The target is an HTH marR-type domain-containing protein.

Target sequence: MEETPARLTAKPSWLLTQLAVHAHRLSSDGFGEMGARGYHFRILAALDEFGAASQAELGRRCNMDRSDVVAAINELAEQGFVERTPDPDDRRRNMVTLTEAGDRQLRRIDQALDQVQDDLLGPLPAEDRQTLTRLLARLLTHHQRGEHRQPTTRAGRASSLPRSTRSTGGTASGRRMQQ

Starting binder sequence: MSEYEEFVRVSVEGYADQLYTKQMLEILKEGVANGLYDLIKETLERQEDEYIRKKYLALLEKVAQ

All structures and binding outcomes here are computed from models of the complex, not measured.

## Step 1: M1D

Problem: The reference, the best design so far, is initially the starting binder. What does M1D do at its N-terminus?

Solution: The predicted effect is neutral. Neither methionine nor aspartate keeps a lasting hold on the target, so the added charge has no partner. M1 stays.

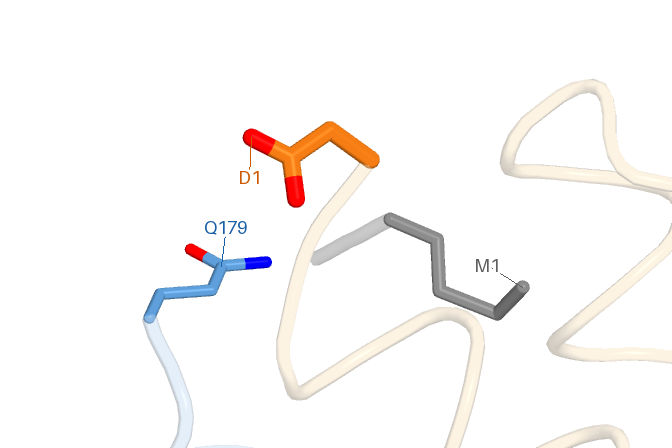
M1D near target Q179, with the old side chain gray, the new one orange and target residues blue. In every panel, a dashed line is a polar contact in that particular model; the discussion ignores those that don't recur across predictions.

## Step 2: E3A

Problem: How does E3A, early in binder helix 1, compare with the reference?

Solution: The calculation has no preference. E3 only grazes target Q18, so alanine gives up little by losing that contact. The binder repositions and its D17 gains a salt bridge to target R37, without net benefit. E3 is retained.

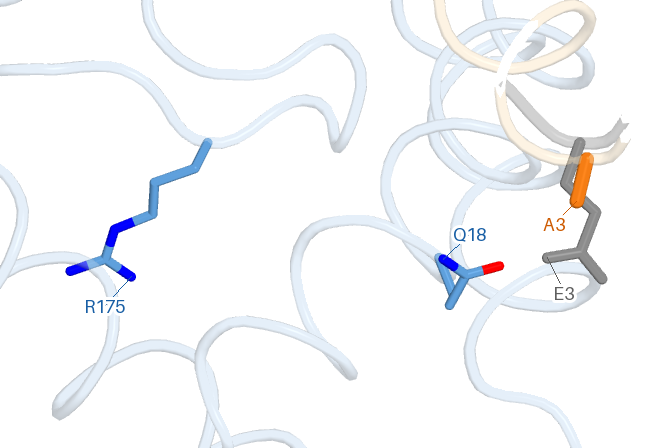
E3A with target Q18 and R175.

## Step 3: L19K

Problem: What follows from L19K, in the loop after binder helix 1?

Solution: The modelled interaction gets weaker. Like leucine, lysine lies against target Y39, M64 and D68, but it forms no salt bridge with D68. Binder Y20 reaches target N63, while binder Y51 loses target A71. A charge is probably costly in this partly hydrophobic site, and L19 stays.

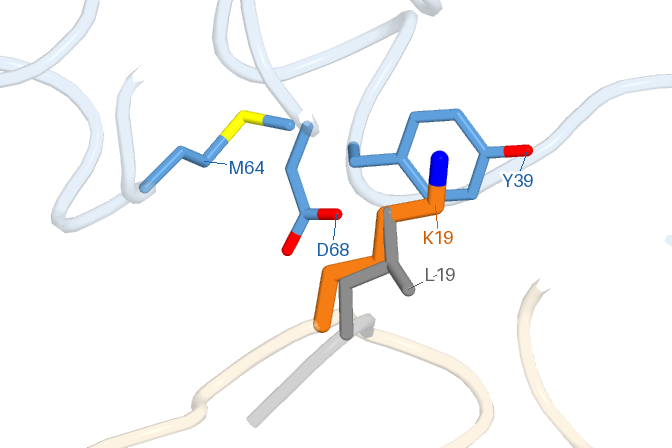
L19K with target Y39, M64 and D68.

## Step 4: E26Y

Problem: Does E26Y, in binder helix 2, change the prediction?

Solution: The modelled interaction is about the same. Glutamate touches target A158, whereas tyrosine touches target L161, and binder K22 gains a salt bridge to target E147. These contacts near the target's C-terminus seem to matter little. The edit is dropped.

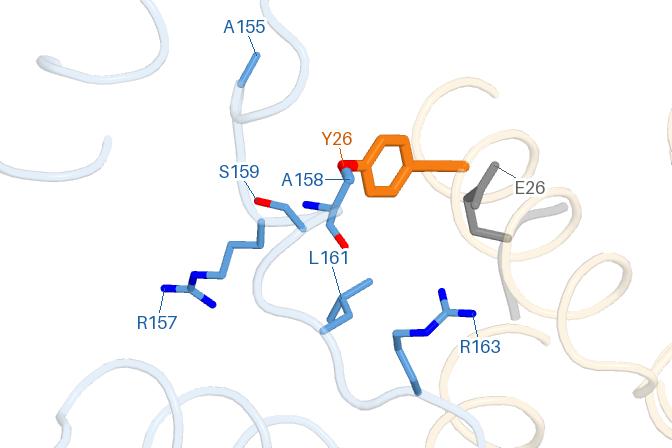
E26Y with target A155, R157, A158, S159, L161 and R163.

## Step 5: Y51R

Problem: What is the effect of Y51R in binder helix 4?

Solution: The calculation favors it. Tyrosine hydrogen-bonds to target S67 and D68, including the D68 backbone. Arginine gives up those bonds for a salt bridge with D68 while still resting against D68 and A71. A positive charge plausibly suits this acidic spot better than a hydroxyl does. Y51R enters the reference.

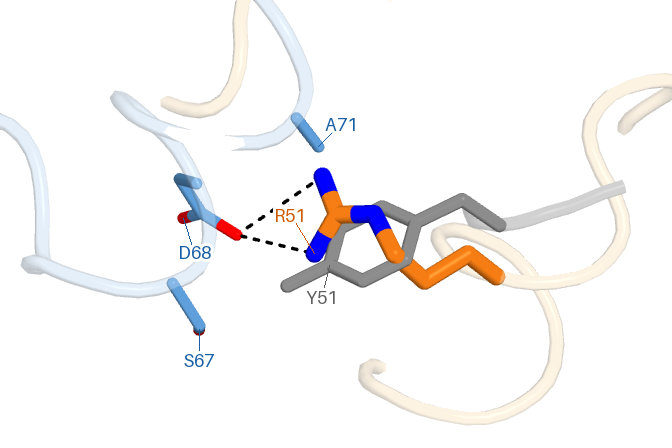
Y51R with target S67, D68 and A71.

## Step 6: G14W

Problem: How does the reference respond to G14W in binder helix 1?

Solution: The predicted effect is positive. Glycine, lacking a side chain, only brushes target H24. Tryptophan hydrogen-bonds to H24 and spreads across target H24, S27, S28 and F31. Covering this surface with a ring likely outweighs binder R51 slipping off target A71. The reference now carries Y51R+G14W.

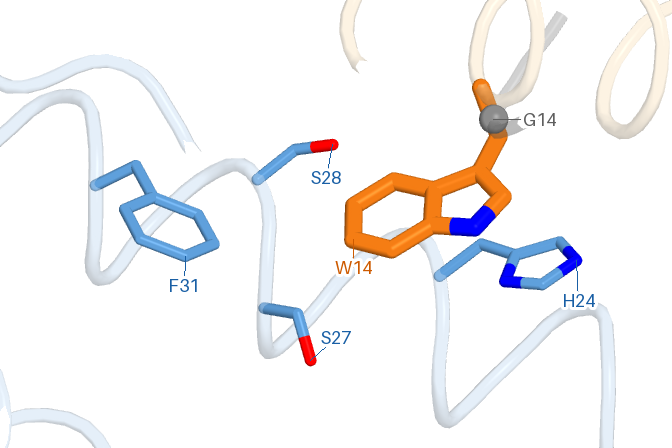
G14W with target H24, S27, S28 and F31.

## Step 7: F7E

Problem: What happens with F7E, also in binder helix 1?

Solution: It is neither favored nor disfavored by the calculation. Phenylalanine leans on target T17 and V21, while glutamate keeps only V21. Binder R51 regains target A71 as the complex adjusts. The ring appears dispensable, but replacing it brings no advantage, so F7 remains.

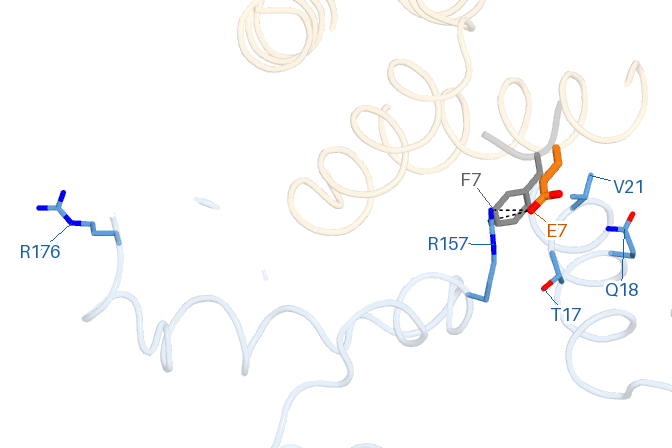
F7E with target T17, Q18, V21, R157 and R176.

## Step 8: W14Y

Problem: How does the smaller ring of W14Y fare in binder helix 1?

Solution: The predicted effect is negligible. Tyrosine still touches target H24, but lacks tryptophan's hydrogen bond and its reach to target S27, S28 and F31. Binder Y15 also settles against H24, perhaps compensating. Aromatic cover of H24 may be what matters most here. W14 is kept.

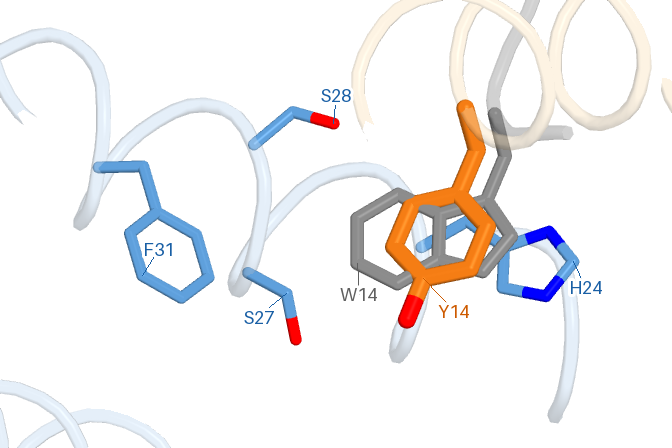
W14Y with target H24, S27, S28 and F31.

## Step 9: E6Y

Problem: What does the calculation make of E6Y in binder helix 1?

Solution: It treats the designs about equally. Glutamate's salt bridge to target R25 gives way to tyrosine's nonpolar contact with target V21. The exchange seems an even one, and the reference keeps E6.

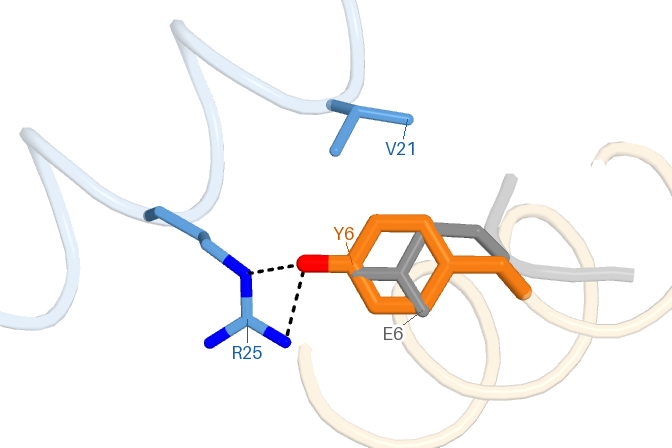
E6Y with target V21 and R25.

## Step 10: Q18S

Problem: What comes of Q18S at the end of binder helix 1?

Solution: The modelled interaction is essentially unchanged. Serine loses glutamine's contact with target G38 but preserves the hydrogen bond from the binder backbone to target R42. That bond needs no particular side chain, which may explain the tolerance. Q18 stays.

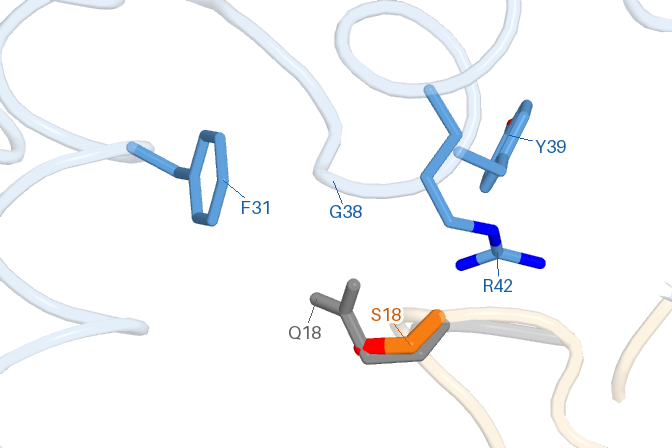
Q18S with target F31, G38, Y39 and R42.

## Step 11: Q47E

Problem: What does Q47E do in the loop before binder helix 4?

Solution: The modelled interaction gets stronger. Glutamine has no stable partner, whereas glutamate forms a salt bridge with target R37. Binder D17 also pairs with R37 and gains a backbone-to-backbone hydrogen bond with target G38. Meanwhile, binder D49 loses its bridge to R37 and binder W14 leaves target S28. The new arrangement of acids around R37 probably accounts for the gain. The reference becomes Y51R+G14W+Q47E.

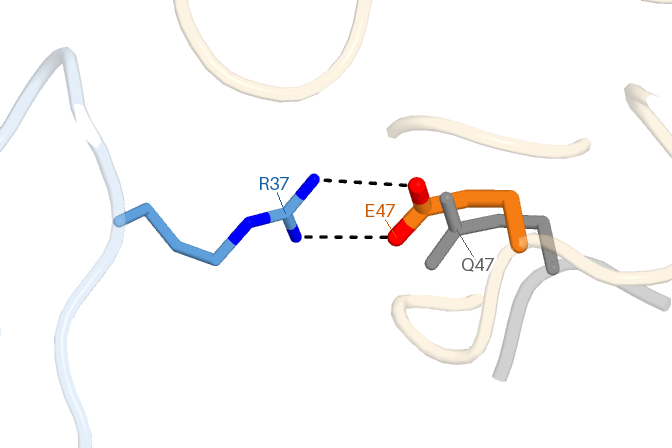
Q47E with target R37.

## Step 12: L19E

Problem: How does L19E fare in the loop following binder helix 1?

Solution: It is strongly disfavored by the calculation. Glutamate keeps leucine's contacts with target Y39 and D68, but loses M64 and brings a negative charge close to D68. Hydrogen bonds from binder Q18 and Y20 to target R42 disappear, as does the bridge from binder K55 to target D65. New bonds made by binder A16 and R51 do not compensate.

Together with L19K, this suggests that the site prefers a hydrophobic side chain to either charge, with repulsion adding to the cost of an acid. L19 remains.

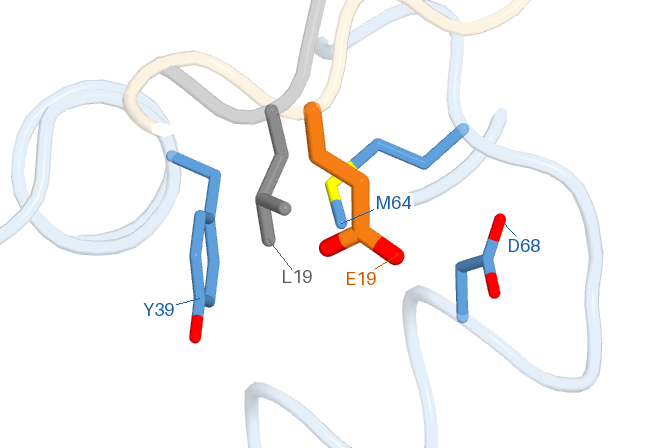
L19E with target Y39, M64 and D68.

## Step 13: N34Y

Problem: Does N34Y, in binder helix 2, make a difference?

Solution: The predicted effect is neutral. Neither asparagine nor tyrosine engages the target consistently, so the larger ring has nothing to cover. The reference is unchanged.

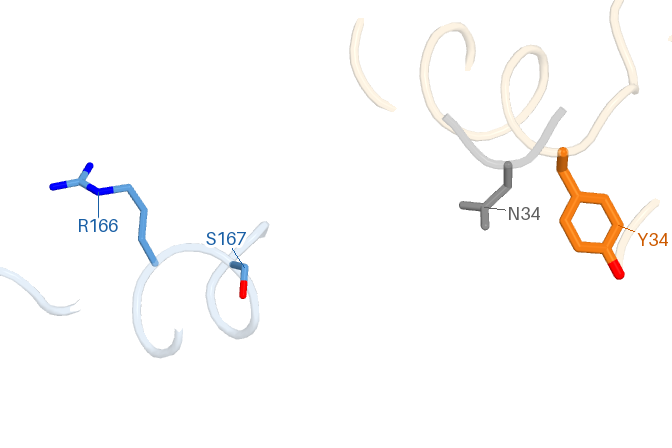
N34Y with target R166 and S167.

## Step 14: D49N

Problem: What is the result of D49N, in the loop leading into binder helix 4?

Solution: The edit is favored by the calculation. Aspartate, no longer paired with target R37, sits near the like charge of target E75. Asparagine is similar in size but neutral, and donates a hydrogen bond to E75. Turning repulsion into attraction likely outweighs the lost hydrogen bond between binder Y20 and target R42. The reference becomes Y51R+G14W+Q47E+D49N.

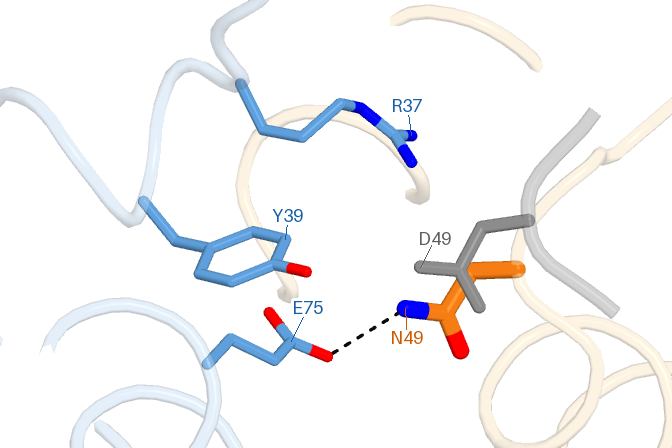
D49N with target R37, Y39 and E75.

## Step 15: Q18S

Problem: What does Q18S do at the end of binder helix 1 in the present reference?

Solution: The predicted effect is negative. Here glutamine touches target G38 and hydrogen-bonds to target R42 through both side chain and backbone, and serine keeps only the backbone bond. The side-chain bond is absent from the step 10 reference, which may explain why the same edit is neutral there. Q18 is retained.

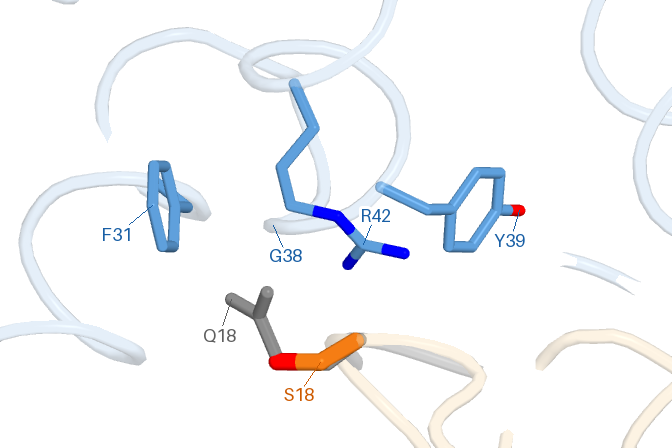
Q18S with target F31, G38, Y39 and R42.

## Step 16: N49Y

Problem: How does N49Y compare with the reference in the loop before binder helix 4?

Solution: The modelled interaction gets much weaker. Asparagine hydrogen-bonds to target E75, but the tyrosine variant cannot be placed reliably on the target, so its contacts are unknown. The ring may be too bulky for this spot, though no contact confirms that. N49 stays.

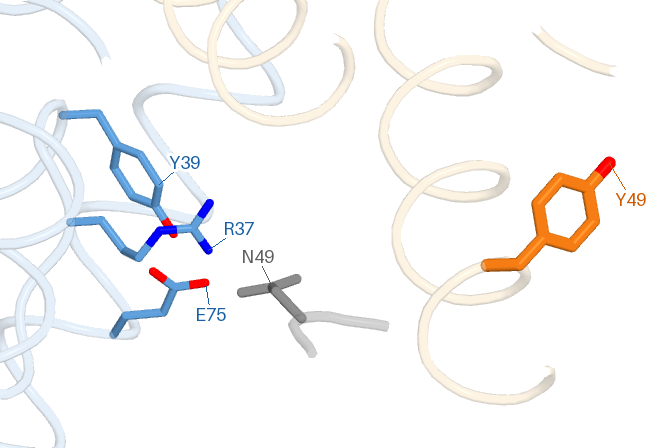
N49Y laid onto the earlier design's pose, with target R37, Y39 and E75.

## What the predictions favor

The best design is Y51R+G14W+Q47E+D49N. The calculation favors it by a wide margin over the starting binder and models its interface with confidence.

Final binder sequence: MSEYEEFVRVSVEWYADQLYTKQMLEILKEGVANGLYDLIKETLEREENERIRKKYLALLEKVAQ

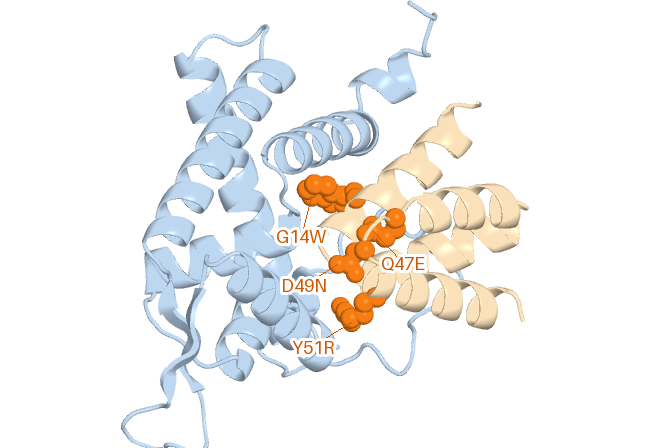
The final complex, with the target pale blue, the binder pale orange and side chains that differ from the start as orange spheres.

The predictions favor an aromatic side chain, tryptophan or tyrosine, at binder position 14 against target H24. They also favor hydrophobic L19 beside target Y39, which binder I52 touches too. Binder Q18 holds target R42, with binder Y20 alongside. Binder F7 and V10 cover target V21, although position 7 tolerates glutamate.

Around these contacts, the models prefer charges matched to the target. Acidic D17 and E47 on the binder meet target R37, and the backbone of binder A16 and D17 bonds to the target's R37 to Y39 stretch. Basic R51 and K55 on the binder meet target D68, with K55 also reaching D65. Beside target E75, a compact, neutral hydrogen-bond donor such as binder N49 is preferred.

The predictions argue against either charge at binder position 19, especially an acid, and against tyrosine at 49. They also disfavor aspartate at 49 once E47 is present, and serine at 18 when the glutamine side chain bonds to target R42. The edits tried at binder positions 1, 3, 6, 26 and 34 offer no predicted gain.